The target is a DUF3781 domain-containing protein from Ruminococcus.

Target sequence, possibly one domain of the protein: MKDNIELLKHIDELHTTDMGELRIARNTGCAPANAVEFCREIITDCDAVITRRGKNFYALCGGIEITVNASSFTIITAHKHRENIDN

Starting minibinder: VSSADYEPLIERIPDADDRRFLRAVLSSDFSNELLPIEQRSRPEHRPLVERMFDRFDELLEAISRGASSEEILRKAREAMRAKDAYMAAQ

Predicted starting complex, target first:
């Protein structure tokens, strides 16, 4: 998969909206001021699985999935994710 | 192997129209429409925008905890209704 290389190339462009910071914090338990950095740490984790589906990147690590718009690198949301039903 | 792949969940739903509907709500197109709405919305519409994201996040949470197909479909309908409500206010 080359999707991780593409997203990581733009990791410094990662951002979200003021409402997005609150949404990410509520969903994941991080402090709102840390929302973007929390997501960046997950995306850059060596165990992260990054895929592109349509217009978004999806990064999954440690039971957290992060959805990032692939054109602007805006974090749409982050949420707890069951790692795999069909391990 | 795969990350958040919803197709195994969707294929367990027996009704073809329900499968098509759920696939649309879980698609990247749906979530990608929410972001420009949030960025461009007028202040008087922010409660409707908040409802859209809340219903979508509630759908994702239900999927993550293994909710029944019936609950997942209900939450998908609520997410679409919230988006429709925002669009109708425009």
């Amino acid at each position: 998969m080359k999707d991780n290389i593409e997203l990581l190339k733009h990791i410094d462009e990662l951002h979200t909206t003021d409402m997005g910071e609150l949404r990410i914090a509520r969903n994941t338990g991080c402090a709102p001021a840390n929302a973007v950095e929390f997501c960046r740490e997950i995306i850059t984790d060596c165990d992260a699985v990054i895929t592109r589906r349509g217009k978004n990147f999806y990064a999954l690590c440690g039971g957290i999935e992060i959805t990032v718009n692939a054109s602007s690198f805006t974090i749409i949301t982050a949420h707890k994710h069951r790692e795999n039903i069909d391990n | 192997v795969s990350s958040a792949d919803y197709e195994p969940l969707i294929e367990r739903i027996p009704d073809a129209d329900d499968r098509r509907f759920l696939r649309a709500v879980l698609s990247s197109d749906f979530s990608n429409e929410l972001l420009p709405i949030e960025q461009r919305s007028r202040p008087e519409h922010r409660p409707l925008v908040e409802r859209m994201f809340d219903r979508f996040d509630e759908l994702l949470e239900a999927i993550s905890r293994g909710a029944s197909s019936e609950e997942i479909l209900r939450k998908a309908r609520e997410a679409m209704r919230a988006k429709d409500a925002y669009m109708a206010a425009q």

Every structure and every change in binding described here is a computed prediction, not a measurement.

What happens when the binder takes L35->E and L60->I together?

Result: The design is inferior by the score to the starting sequence, which remains the parent, meaning the best design so far. In the parent, L35 packs against target T74 and I76, while L60 only grazes target H79. The variant cannot be placed reliably on the target. Putting a charge against hydrophobic I76 is a plausible cause, although the two substitutions are not tested separately.

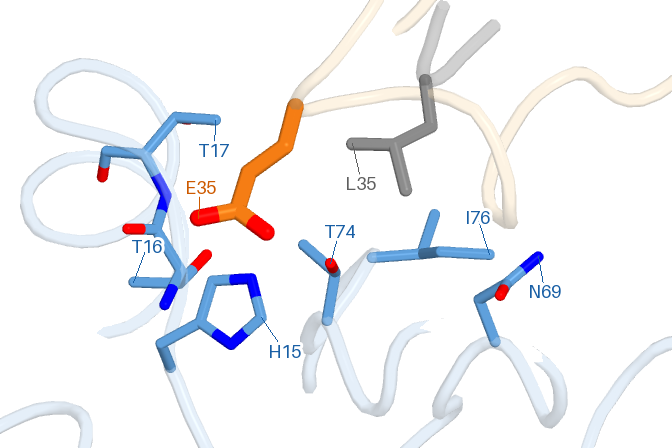
L35->E overlaid on the parent's pose near target T74 and I76, with the old side chain gray, the new one orange and target residues blue. Dashes in these pictures mark polar contacts in a single prediction; the text counts only contacts that most of the models share.

How does the combination of D5->W, S31->Q and F53->Y fare?

Result: The predicted effect is negative, so the parent stays. Binder D5 has no lasting contact with the target, but S31 hydrogen-bonds to target N56 and F53 lies against target R23. A longer glutamine or an added ring hydroxyl could disturb those contacts. With three substitutions and no dependable model of the new complex, the cause remains open.

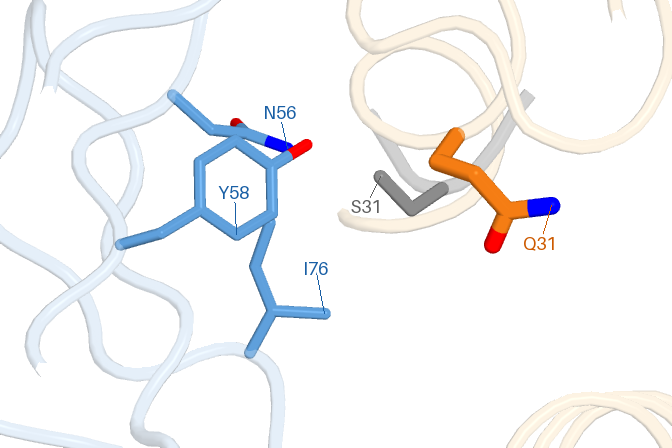
S31->Q overlaid on the parent's pose, beside target N56, Y58 and I76.

What does S3->N do in the binder's N-terminal loop?

Result: This design is inferior by the score and is dropped. Serine only brushes target R53, yet with asparagine the binding arrangement becomes uncertain. So faint a contact does not explain the loss.

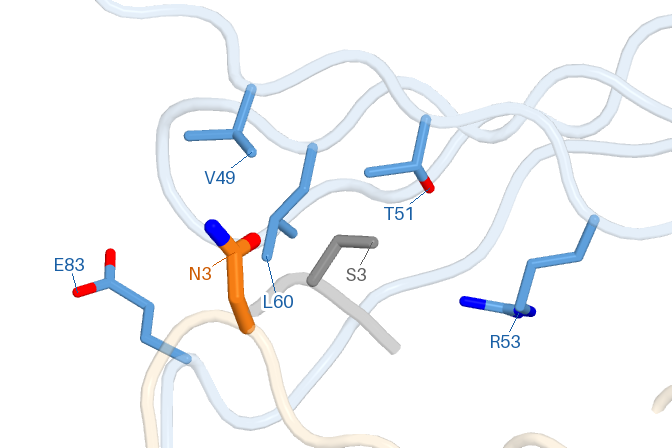
S3->N overlaid on the parent's pose, near target T51 and R53.

What about L35->F with E38->L, both in the binder's third helix?

Result: The predicted effect is negative, and neither is kept. The parent's E38 hydrogen-bonds to target T17, packs against T17 and M19, and forms a salt bridge with target R23. Leucine can supply neither polar interaction, and phenylalanine at 35 adds bulk beside target T74 and I76. Either change might be why the variant has no well-defined placement.

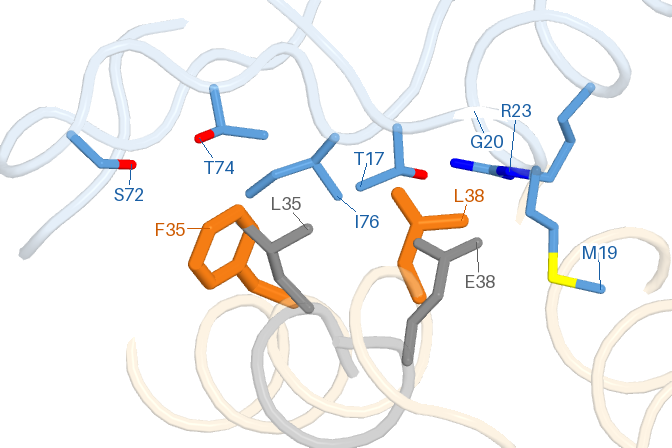
E38->L and L35->F, with target T17, M19, R23, T74 and I76.

How does the binder respond to two alanines, S3->A and E38->A?

Result: It is inferior by the score, leaving the parent unchanged. The modelled complex is again unreliable. Binder S3 has only its light touch on target R53, whereas alanine at 38 removes the carboxylate that engages target T17 and R23. That makes position 38 the likelier cause, though the pair cannot prove it.

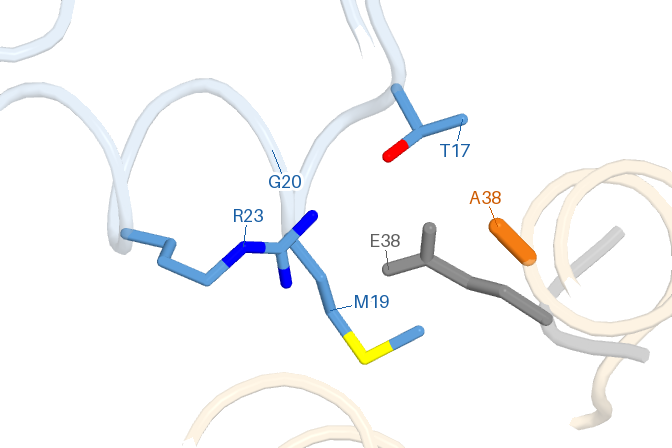
E38->A beside target T17, M19 and R23.

What comes of Y6->W in the first helix?

Result: The predicted effect is about neutral, and the parent is retained. Tyrosine scarcely reaches target R53, while the larger tryptophan packs against it. Aromatic rings often sit well against arginine, but an extra contact does not always make a better design.

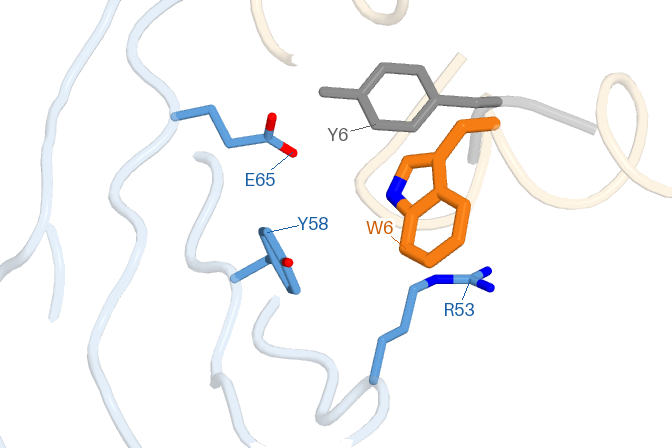
Y6->W with target R53, Y58 and E65.

Does E38->D, which keeps the charge on a shorter side chain, make a difference?

Result: The design is inferior by the score and is set aside. No trustworthy pose emerges for it. Aspartate is one methylene shorter than glutamate, so this single substitution suggests that charge is not enough: the side chain probably needs glutamate's reach to meet target T17, M19 and R23.

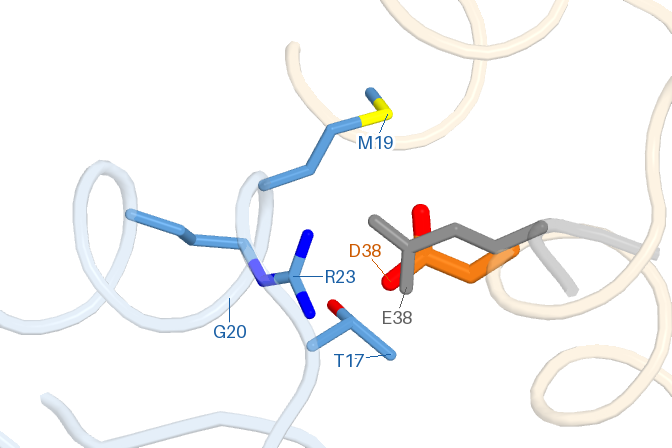
E38->D overlaid on the parent's pose, near target T17, M19 and R23.

What follows from F53->I in the fourth helix?

Result: The design is roughly level with the parent by the score and is not adopted. Isoleucine packs against target R23, as phenylalanine does. The binder also shifts, and its D57 gains a hydrogen bond to target H79. An aromatic ring is apparently not essential for the R23 contact.

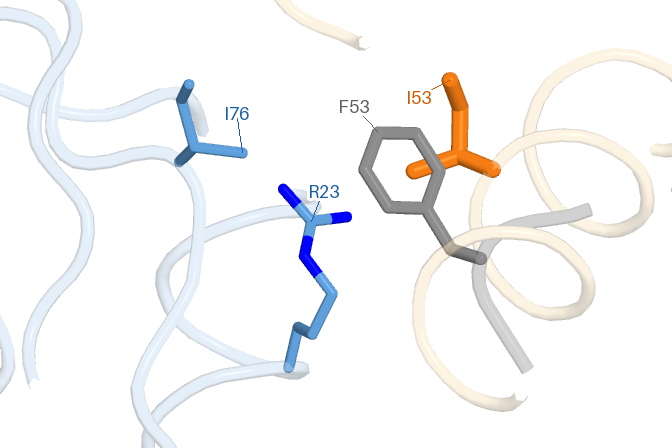
F53->I next to target R23 and I76.

How do Y6->N, F53->W and D84->E perform together?

Result: The predicted effect is positive, and this design becomes the parent. W53 keeps the contact with target R23 and extends to target I76, while binder S28 gains packing against target K55. N6 gives up a marginal contact with target R53, and position 84, in the fifth helix, has no steady target partner before or after. The broader tryptophan ring is the most visible explanation, but the gain belongs to all three substitutions as a set.

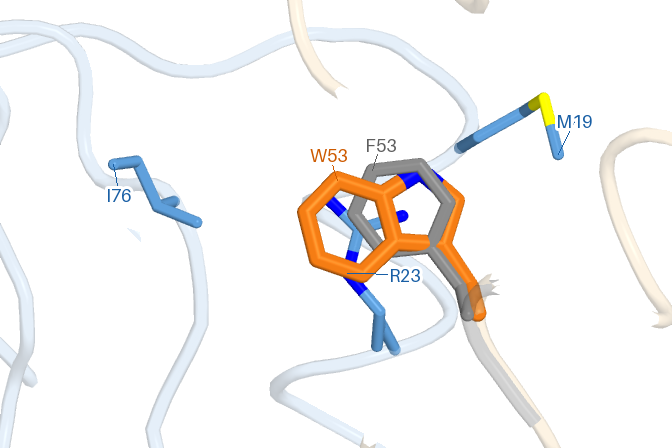
F53->W among target M19, R23 and I76.

What if the new parent takes W53->Y?

Result: The design is far inferior by the score, so W53 stays. Where tryptophan spans target R23 and I76, tyrosine leaves the binder without a convincing placement. This isolated change shows that position 53 matters in this parent. Since phenylalanine and isoleucine are comparable in the starting design, tyrosine's polar hydroxyl may be a problem in addition to its smaller ring.

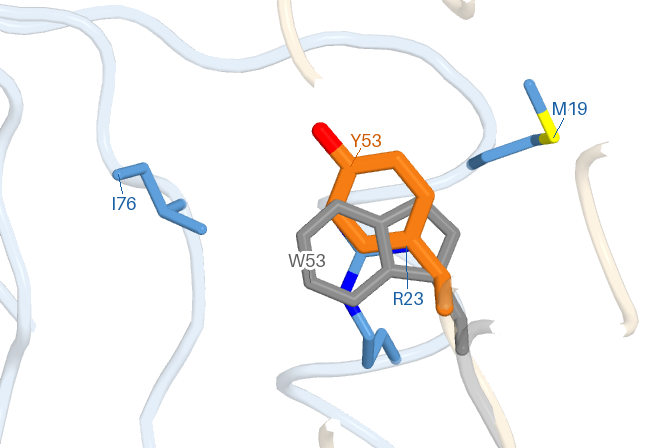
W53->Y with target M19, R23 and I76.

What does a small polar side chain do at position 38, as in E38->S?

Result: The predicted effect is strongly negative, and glutamate is retained. The new complex is too uncertain to read contacts from. Serine can form hydrogen bonds, but it is short and uncharged, so it probably cannot reproduce glutamate's interactions with target T17, M19 and R23. The leucine, alanine and aspartate designs fit the same reading, as none offers both length and a carboxylate.

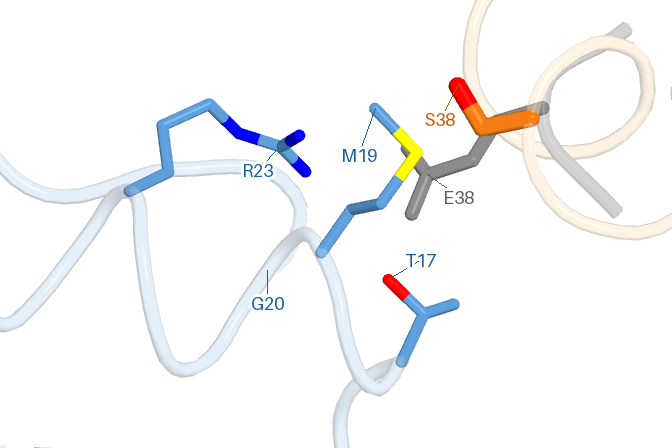
E38->S overlaid on the parent's pose, beside target T17, M19 and R23.

How does L60->P play out in the fourth helix?

Result: The design is superior by the score and takes over as parent. Proline packs against target H79, as leucine does by this stage. Elsewhere, binder V1 and S3 gain backbone hydrogen bonds to target Y58 and R53 respectively, and D57 gains packing against target T77, while N32 loses its packing against target K55. Proline often bends or disrupts a helix, and here it may adjust the binder's shape in a way that suits the target.

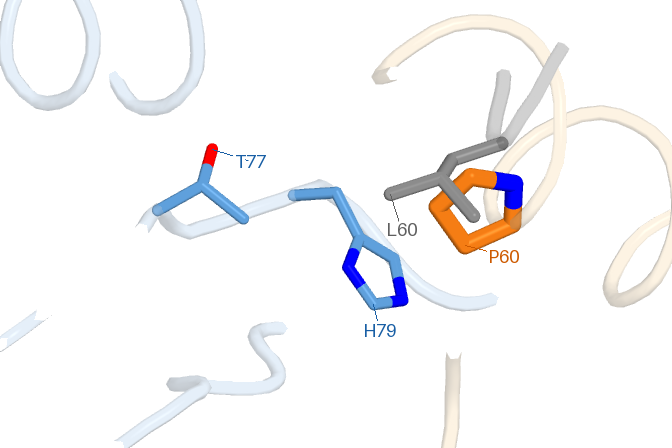
L60->P near target T77 and H79.

And what of a proline at the very first position, V1->P?

Result: The predicted effect is negative, so valine stays. V1 makes a backbone hydrogen bond to target Y58, whereas P1 merely skims target E65. Binder S64 also loses its packing against target R82. Proline's ring constrains the backbone and ties up its nitrogen, which may spoil the geometry of that terminal bond.

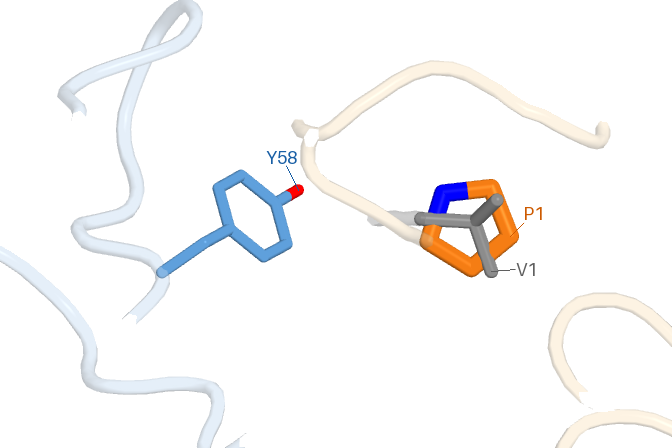
V1->P beside target Y58.

Where do S2->N and Q39->M lead?

Result: The design is superior by the score, and both are carried forward. In the terminal loop, S2 lightly touches target R53, Y58, E65 and H79, and N2 does the same except for H79. In the third helix, Q39 packs against target T17, which M39 only grazes. The direct contacts thin out, so they do not account for the improvement.

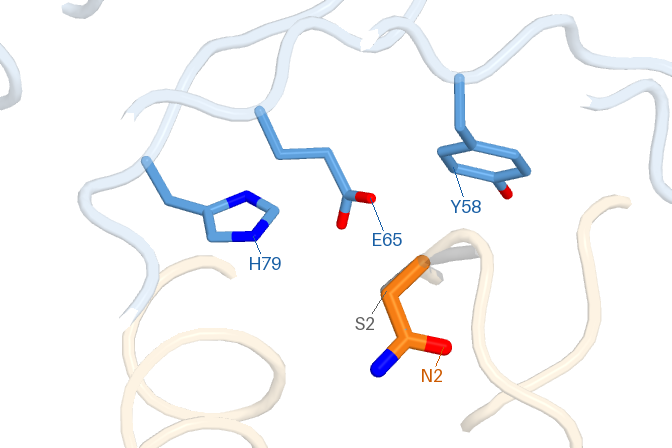
S2->N with target Y58, E65 and H79.

What is the effect of I10->V and F21->L, in the first and second helices?

Result: The predicted effect is positive, giving a new parent. Neither position holds a steady target contact before or after. Even so, binder S31 gains packing against target I76, and L35 against target N69 and I76. Meanwhile S3 loses a backbone hydrogen bond to target E65, S28 its packing against target G54, and E38 its salt bridge with target R23. The smaller side chains may change how the binder's helices settle together, though their separate roles are unknown.

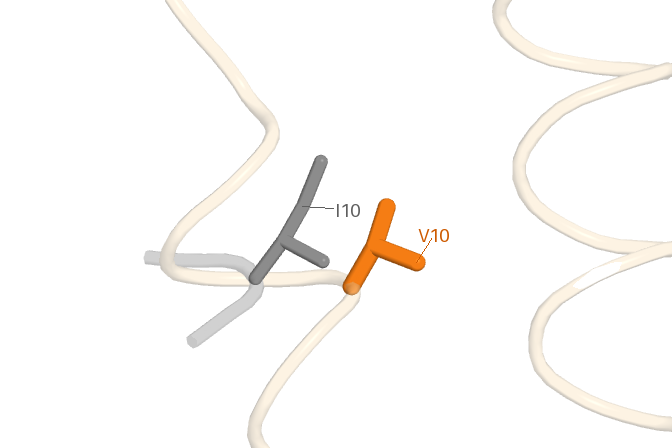
I10->V in the binder, with no target residue near enough to be drawn.

How does P36->D in the third helix turn out?

Result: The design is superior by the score and becomes the parent. Neither residue engages the target steadily, but the contacts of binder S3, S28 and E38 with target E65, G54 and R23 all return. In exchange, packing is lost between binder S31 and target I76, N32 and target K55, and L35 and target N69. Replacing proline may relax the helix that carries E38, an indirect effect that these contacts cannot confirm.

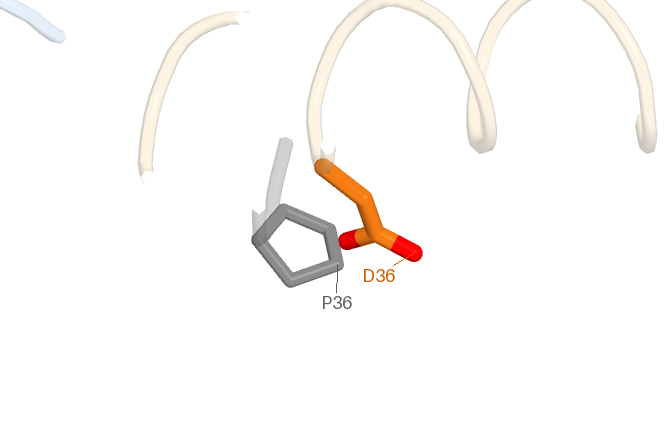
P36->D in the binder, with no target residue close enough to appear.

That last design is the best overall, and it is far superior to the start by the score, with a confidently predicted interface. It carries S2->N, Y6->N, I10->V, F21->L, P36->D, Q39->M, F53->W, L60->P and D84->E.

Final sequence: VNSADNEPLVERIPDADDRRLLRAVLSSDFSNELLDIEMRSRPEHRPLVERMWDRFDELPEAISRGASSEEILRKAREAMRAKEAYMAAQ

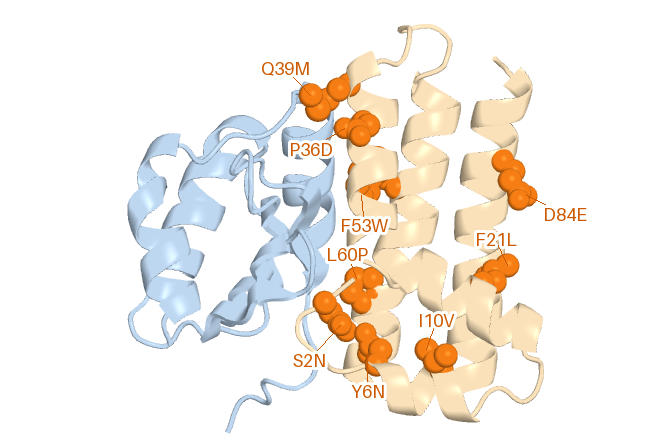
The final complex, with the target pale blue, the binder pale orange and side chains that differ from the start as orange spheres.

For this target, the predictions favor a binder that meets target R23 with two different side chains. One is a full-length glutamate at 38, which also engages target T17 and M19. The other is a large, mostly nonpolar residue at 53, preferably tryptophan, which reaches target I76 as well. Nearby, binder R46, V49 and E50 pack around target M19, leucine at 35 rests on target T74, and acidic D54 pairs with target R26.

Polar side chains extend the modelled interface, though none of these is tested alone. Binder S28 and D29 engage target K55, S31 and N32 hydrogen-bond to target N56, and D57 bonds to target N27 and T77. The binder's N-terminal loop adds backbone hydrogen bonds to target R53, Y58 and E65, while P60, S64 and R65 meet the target stretch from H79 to R82.

The predictions disfavor shortening or neutralizing E38, tyrosine at 53, proline at 1 and asparagine at 3. Replacing L35 also looks risky, although it is only tried in combination. They favor proline at 60, aspartate at 36, N2 paired with M39, and V10 paired with L21, none of which adds a direct target contact of its own.